Client: The target is a fluoroacetyl-CoA-specific thioesterase-like domain-containing protein from Actinomycetes.

Target sequence: MTAPTTGTDLTALIGTTATVTHTVTAAEAASNWGNGLDVLATPVLLWLGEITAMKVLENDLPEGSMTLGLTHDSAHLAPTPVGETVTLTATLTAVEGSKLQFDVEGRDGQAVVLRGTHGRALVDRARFTARLAARPTS

Starting nanobody, numbered sequentially: EVQLVESGGGLVQAGGSLRLSCAASGSILFFYIMGWYRQAPGKQRVVVASIDYFGKTDYSNSVKGRFTISRDNAKNTVYLQMNSLKPEDTAVYYCWLLGMFLILYWGQGTQVTVSS

The predicted pose of the binder on its target:
């Protein structure tokens, strides 16, 4: 008899943390979003937070699943110039059914630059990608 | 604006190989998952393969073991190596990318025709 094929108990992973270190490129500058500043754009910083939250469970998700971003409740607290490094840290703090909650913090060499929470949904990867394939092309 | 440009399609005999490429043009550098789907005449589009930001791959059952998706981060390019091609693989192959804000980008497609 093979071992049961149940999904990973994600509640057991509450408290798990991942870190991403990233050097800000010119393509990520706020000037590309219309404000003329050579500092990390808020949308890119939020995206880095999402990637870091995805990393928390990268090796622990049930087979065939993935997560999708749902919510952000955070503040971009300080600018980081192009060429400098930010470090993002995400921690799984709650699991409620298919909904996952993370604390997210970002910092550069000078300050905390992002702080708040981020919500994600656990979904079946094959089902989700099939829905994408069925969308009209235009 | 992001554009996806597919290449590498063509006519090949059954049992042969092709390598499809999809380059992302423009300034989009932020994605969650990229992949390929295909559409045969008169049929629905179906997912072929995907690769996520961390390199984790997924394949439809009809292509497992024969097709390999890979990515070159330096070139913002995803590849589909198609081996042991069969006539039922004949289709237009489309590259797709899920980017920031869950915006879905699609290529124009490249024709793959497998003759028996």

Consultant: Every structure and outcome here is a model's prediction, untested by experiment.

Client: In the binder's CDR1, Phe30 contacts target Glu28, Val44 and Trp47, and Ile33 contacts target Arg125. Does Phe30Leu+Ile33Trp improve, impair or maintain binding?

Consultant: It likely improves predicted binding, making this the current lead. Leu30 keeps target Val44 and Trp47, while Trp33 adds target Met66. The pose shifts, and binder Phe31 gains a backbone hydrogen bond to Trp47. These gains may outweigh binder Asp52's lost salt bridge with Arg125.

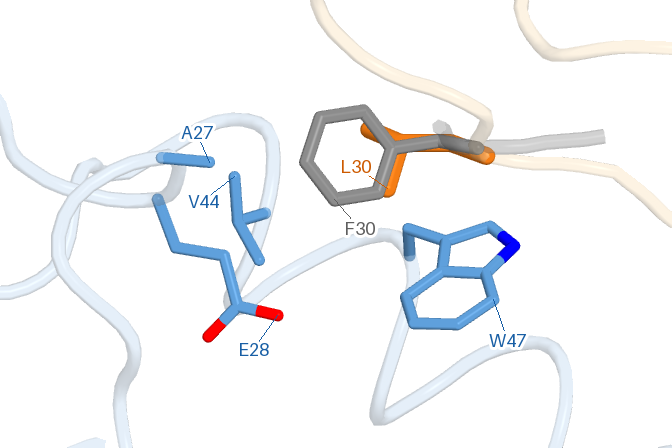
Phe30Leu near target Glu28, Val44 and Trp47, with the old side chain gray, the new one orange and target residues blue. Here and below, any dashes link polar atoms that lie close in one sampled model; the text goes by what most predictions agree on, which may be fewer bonds.

Client: Asp58Lys+Leu98Val+Met100Leu+Leu104Ile: good idea or bad? Binder Asp58 forms a salt bridge with target Arg125, and the three CDR3 residues touch target Met66, Trp47, Leu132 and Ala133.

Consultant: Bad idea; predicted binding drops sharply, and no reliable pose emerges. Lysine beside arginine could turn attraction into repulsion, though any of the four replacements may contribute.

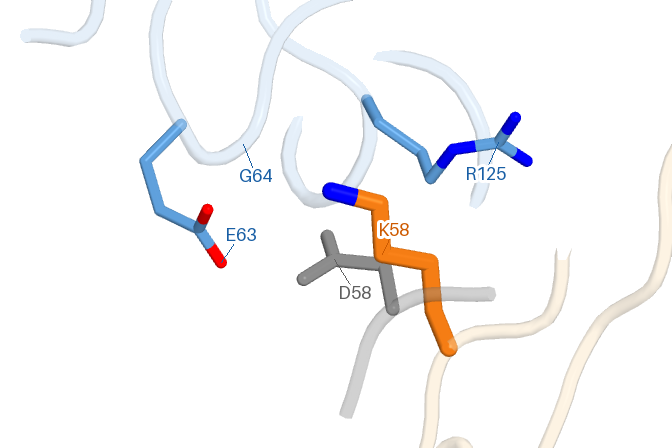
Asp58Lys near target Glu63, Gly64 and Arg125.

Client: Is Trp33Leu+Phe54Leu+Lys56Tyr+Met100Pro beneficial, detrimental or neutral? Binder Trp33 touches target Met66 and Arg125, Phe54 and Lys56 meet at target Glu58, and Met100 touches target Trp47.

Consultant: Strongly detrimental, by prediction. The pose moves, Leu33 loses Arg125, Leu54 keeps only Glu58, and binder Phe31's hydrogen bond disappears. Pro100 still touches Trp47, but its rigid backbone may distort CDR3.

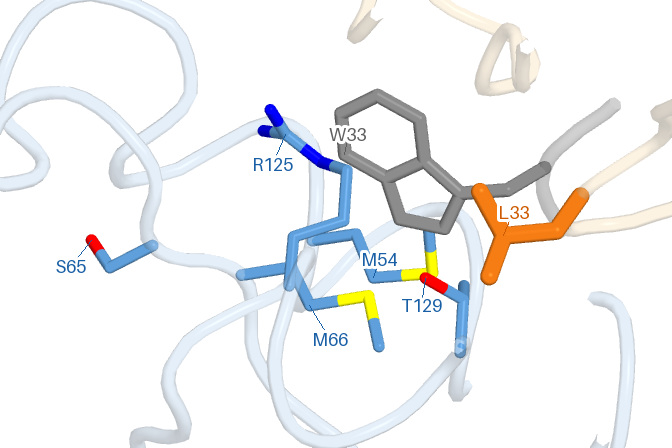
Trp33Leu near target Met66, Arg125 and Thr129.

Client: Does Leu29Arg+Tyr32Ile+Tyr53Val+Phe54Leu strengthen the hold? Binder Leu29 has no stable contact. The three aromatics cover target Trp47, Ile51 and their neighbors, with Tyr32 hydrogen-bonding to target Glu50.

Consultant: Yes, predicted binding strengthens greatly, and this becomes the current lead. Ile32, Val53 and Leu54 all touch target Met54, while Arg29 has no stable partner. The pose shifts, bringing binder Trp33 against target Phe128 and Thr129. Smaller hydrophobic side chains may fit this helical surface better.

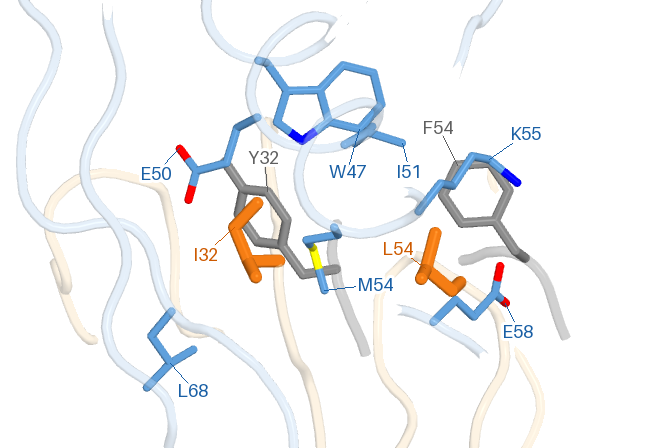
Tyr32Ile and Phe54Leu near target Trp47, Glu50, Ile51, Met54, Lys55 and Glu58.

Client: Binder Leu30 rests on target Pro43, Val44 and Trp47, and Asp58 pairs with target Arg125. What is your estimate for Leu30Ile+Asp58Asn?

Consultant: It likely impairs binding severely, with no dependable pose predicted. Isoleucine branches nearer the backbone and asparagine removes a charge, so either could disturb an anchor.

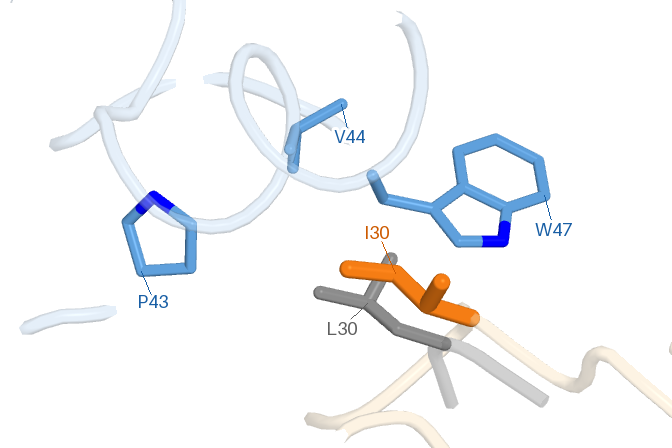
Leu30Ile near target Pro43, Val44 and Trp47.

Client: Is Trp33Leu+Gly99Lys a good idea? Binder Trp33 lies against target Met66, Arg125, Phe128 and Thr129, while Gly99 has no consistent contact.

Consultant: Good idea; predicted affinity rises, and both replacements enter the current lead. Leu33 merely grazes those residues, and Lys99 finds no lasting partner. However, binder Ser50 now hydrogen-bonds to target Arg125, and binder Arg29 reaches target Glu28. Less bulk at position 33 may let the binder settle, though neither replacement is isolated.

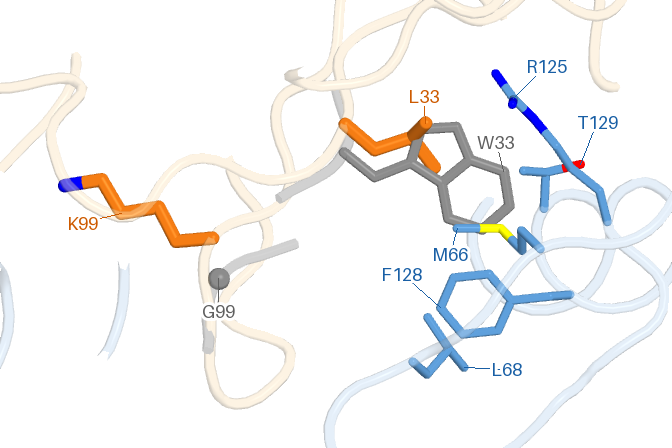
Trp33Leu and Gly99Lys, with target Met66, Arg125, Phe128 and Thr129.

Client: Binder Thr57 brushes target Arg125, and Asp58 rests against it. Which label fits Thr57Phe+Asp58Ile?

Consultant: Detrimental, in the model. Phe57 adds no contact. Ile58 reaches target Gly64, but binder Leu102 loses its backbone hydrogen bond to target Arg135. A hydrophobic residue probably suits Arg125 less than an acid does.

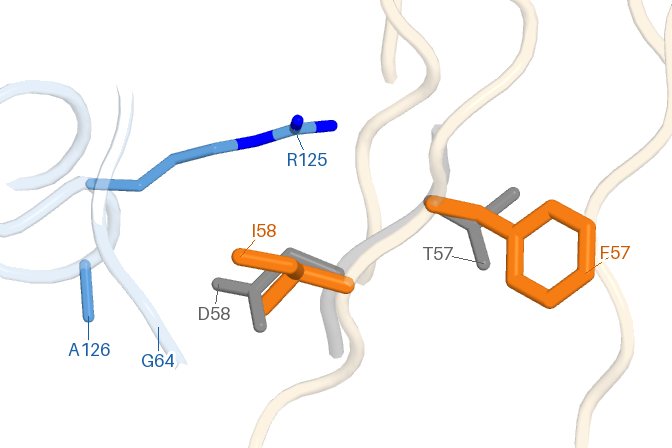
Thr57Phe and Asp58Ile near target Gly64, Arg125 and Ala126.

Client: Binder Ile32 skims target Trp47 and Glu50, and Leu54 touches target Met54, Lys55 and Glu58. Does Ile32Val+Leu54Ile tighten binding?

Consultant: No, predicted binding stays roughly where it was, so the current lead stands. Val32 remains peripheral and Ile54 keeps all three partners, suggesting that both sites tolerate similar aliphatic residues.

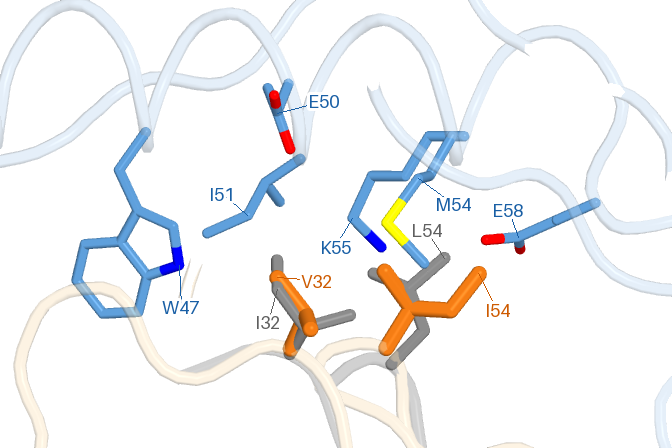
Ile32Val and Leu54Ile near target Trp47, Glu50, Met54, Lys55 and Glu58.

Client: How would you estimate Leu30Thr+Val53Asn? Binder Leu30 covers target Pro43, Val44 and Trp47, and Val53 covers target Ile51 and Met54.

Consultant: It likely impairs modelled binding. Thr30 loses Val44 and Asn53 loses Ile51. Polar side chains are probably poor partners for these hydrophobic patches.

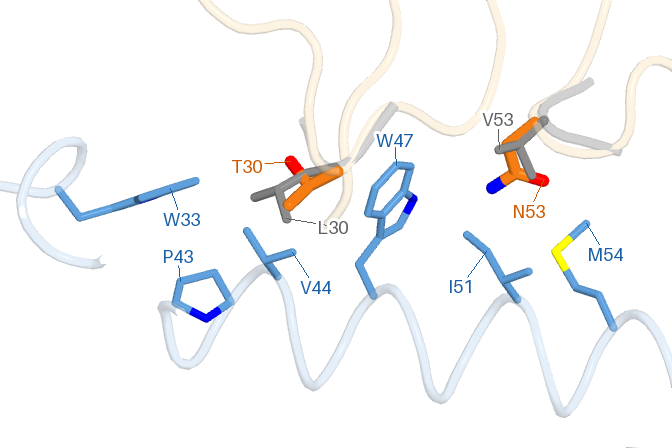
Leu30Thr and Val53Asn near target Pro43, Val44, Trp47, Ile51 and Met54.

Client: Binder Lys56's backbone hydrogen-bonds to target Arg125, and Met100 lies on target Leu46, Trp47 and Glu50. Lys56Gln+Met100Phe: good or bad?

Consultant: Bad; predicted binding falls steeply. Gln56 adds a hydrogen bond to target Glu58's backbone, and Phe100 adds target His72. Yet binder Leu98 and Leu102 lose their hold on target Leu132, Phe128 and Arg135. The rigid ring may displace CDR3.

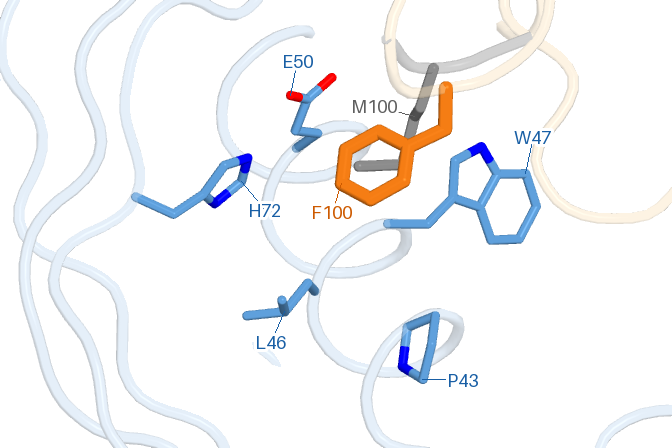
Met100Phe near target Leu46, Trp47, Glu50 and His72.

Client: Choose a label for Arg29Tyr+Lys56His+Thr57Glu+Trp96Asp. Binder Arg29 forms a salt bridge with target Glu28, Lys56 and Thr57 adjoin target Arg125, and Trp96 grazes target Thr129 and Leu132.

Consultant: Heavily detrimental, as computed. Tyr29 touches target Val44 and Trp47 but gives up the salt bridge, and CDR3 packing thins. The lost charge pair may matter, as may placing Asp96 beside hydrophobic Leu132.

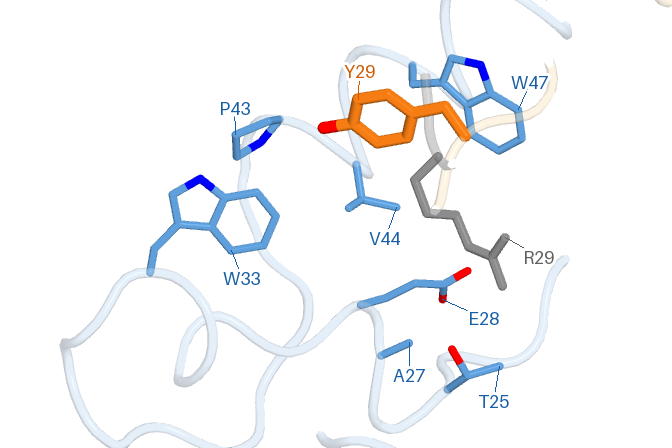
Arg29Tyr near target Glu28, Val44 and Trp47.

Client: Does Arg29Leu+Lys56Ser strengthen the grip? Binder Arg29 contacts target Glu28 and Trp47, and Lys56 bonds to target Arg125 through its backbone.

Consultant: No, predicted binding gets much weaker. Ser56 adds a hydrogen bond to Arg125, but Leu29 trades Glu28 for target Val44, and binder Phe31 loses its bond to Trp47. The salt bridge may help position CDR1.

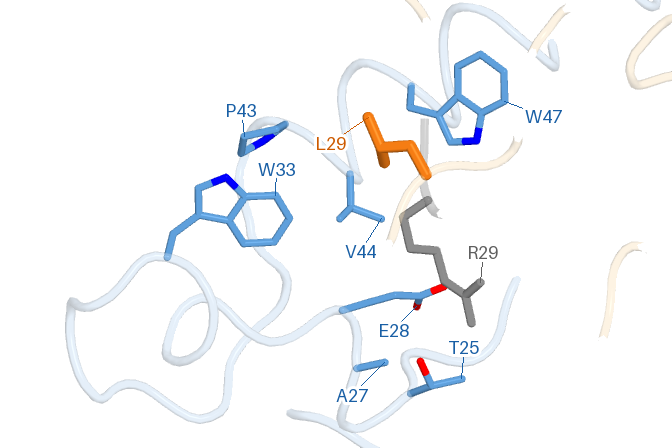
Arg29Leu near target Glu28, Val44 and Trp47.

Client: Binder Phe31's backbone bonds to target Trp47, and Asp58 touches target Arg125. What do you expect from Phe31Ala+Asp58Leu?

Consultant: It likely impairs predicted binding. Ala31 keeps the backbone bond and Leu58 adds target Ala126, but binder Leu102 loses target Phe128 and Arg135. Removing the acid is again a plausible cause, though losing the ring could contribute.

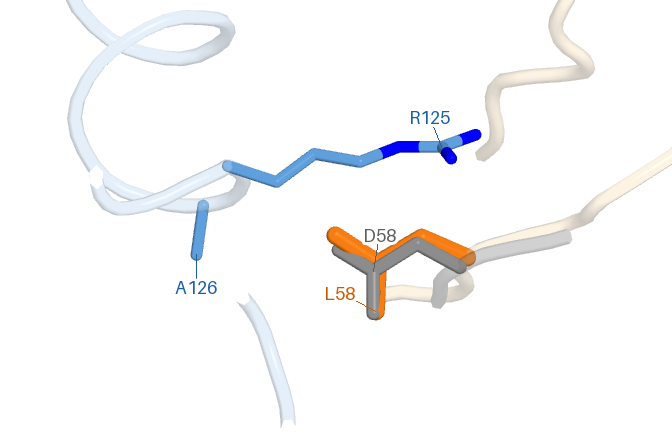
Asp58Leu near target Arg125 and Ala126.

Client: Is Leu30Phe+Leu33Ile+Lys56Tyr+Met100Phe a good idea? Binder Leu30 and Met100 flank target Trp47, Leu33 brushes target Met66 and Arg125, and Lys56 bonds to Arg125.

Consultant: Bad idea; predicted binding drops drastically, without a trustworthy pose. Two added rings might crowd Trp47, but there are no contacts to confirm that.

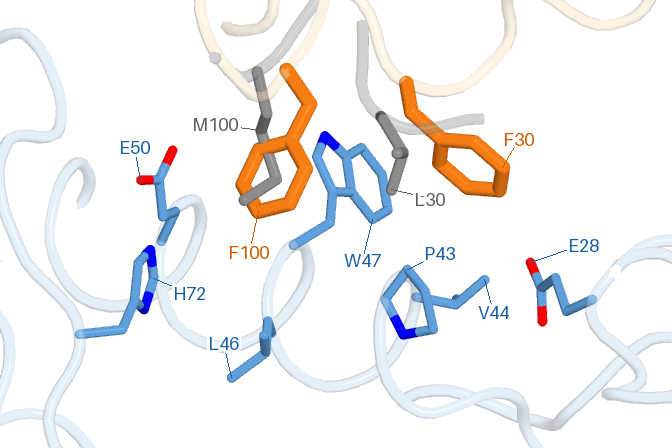
Leu30Phe and Met100Phe near target Pro43, Val44, Leu46, Trp47 and His72.

Client: Binder Leu33 lightly touches target Met66, Arg125, Phe128 and Thr129, and Leu54 meets target Met54, Lys55 and Glu58. Is Leu33Ser+Leu54Ile beneficial, detrimental or neutral?

Consultant: The prediction is strongly detrimental. Ile54 keeps its partners, but Ser33 has no stable contact, and binder Ser50 loses its backbone bond to Arg125. Since Ile54 was tolerated earlier, serine is the likelier cause, perhaps leaving a hydrophobic space unfilled.

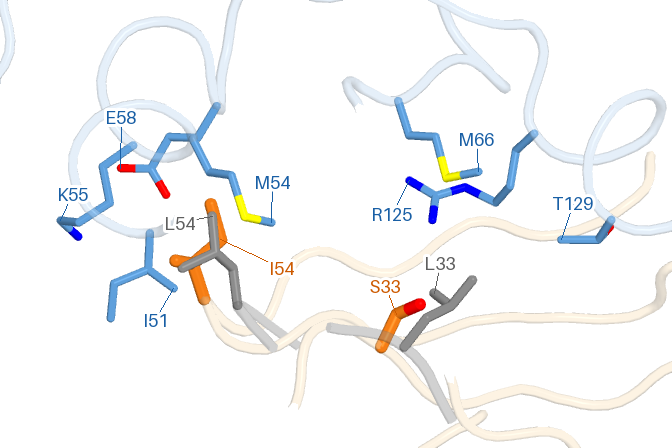
Leu33Ser and Leu54Ile near target Met54, Lys55, Glu58, Met66 and Arg125.

Client: Does Leu30Phe+Met100Phe help without other replacements? Binder Leu30 touches target Pro43, Val44 and Trp47, and Met100 touches target Leu46, Trp47 and Glu50.

Consultant: No, computed binding weakens greatly. Both rings keep those partners and Phe100 adds target His72, but binder Phe31 and Leu102 lose their backbone bonds. The extra bulk probably pushes neighboring residues out of place.

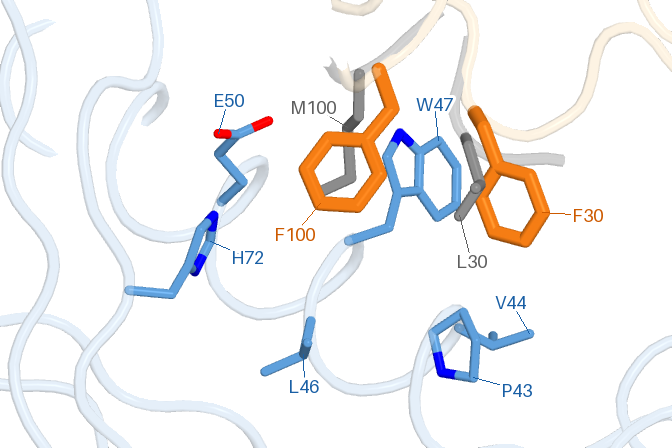
Leu30Phe and Met100Phe near target Pro43, Val44, Trp47, Glu50 and His72.

Client: Binder Arg29 pairs with target Glu28, while Leu102 touches target Phe128 and bonds to target Arg135. Your estimate for Arg29Lys+Leu102Met?

Consultant: It likely maintains predicted binding, so the current lead stays. Lys29 preserves the salt bridge. Met102 keeps Phe128 and gains target Leu68, perhaps offsetting the lost Arg135 bond.

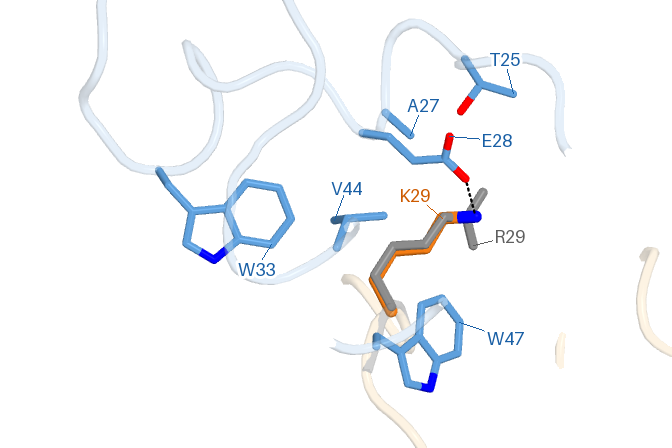
Arg29Lys near target Glu28 and Trp47.

Client: Which design is best overall?

Consultant: The lead from round six, predicted to bind far better than the start, with a confidently modelled interface. Relative to the start, it carries Leu29Arg+Phe30Leu+Tyr32Ile+Ile33Leu+Tyr53Val+Phe54Leu+Gly99Lys.

Its sequence: EVQLVESGGGLVQAGGSLRLSCAASGSIRLFILMGWYRQAPGKQRVVVASIDVLGKTDYSNSVKGRFTISRDNAKNTVYLQMNSLKPEDTAVYYCWLLKMFLILYWGQGTQVTVSS

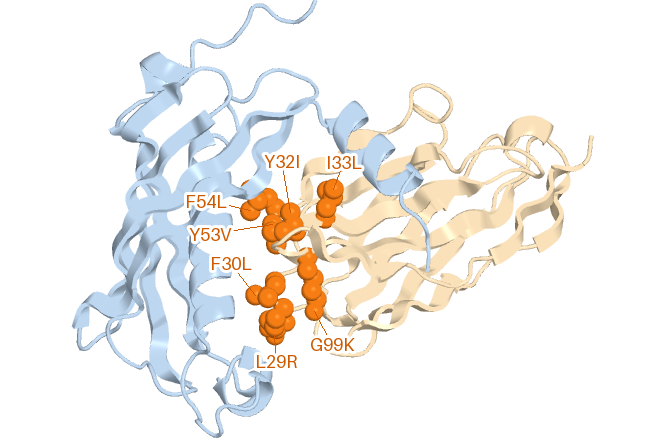
The final complex, with the target pale blue, the binder pale orange and side chains that differ from the start as orange spheres.

Client: What does this target want from a binder?

Consultant: The predictions favor moderately sized hydrophobic residues, though every round combines replacements, so individual preferences are inferred. Binder Leu30 and Met100 flank target Trp47, Val53 and Leu54 cover target Ile51 and Met54, and Leu98 and Leu102 meet target Phe128. Position 33 favors leucine despite its light contact.

Around this core, they favor arginine or lysine at binder position 29 for target Glu28, and binder Ser50, Asp52, Lys56 and Asp58 around target Arg125. They disfavor phenylalanine at 30 and 100, polar residues at 30, 33 and 53, and replacing Lys56 or Asp58. Avoid gaining a local contact at the expense of the neighboring packing and backbone hydrogen bonds.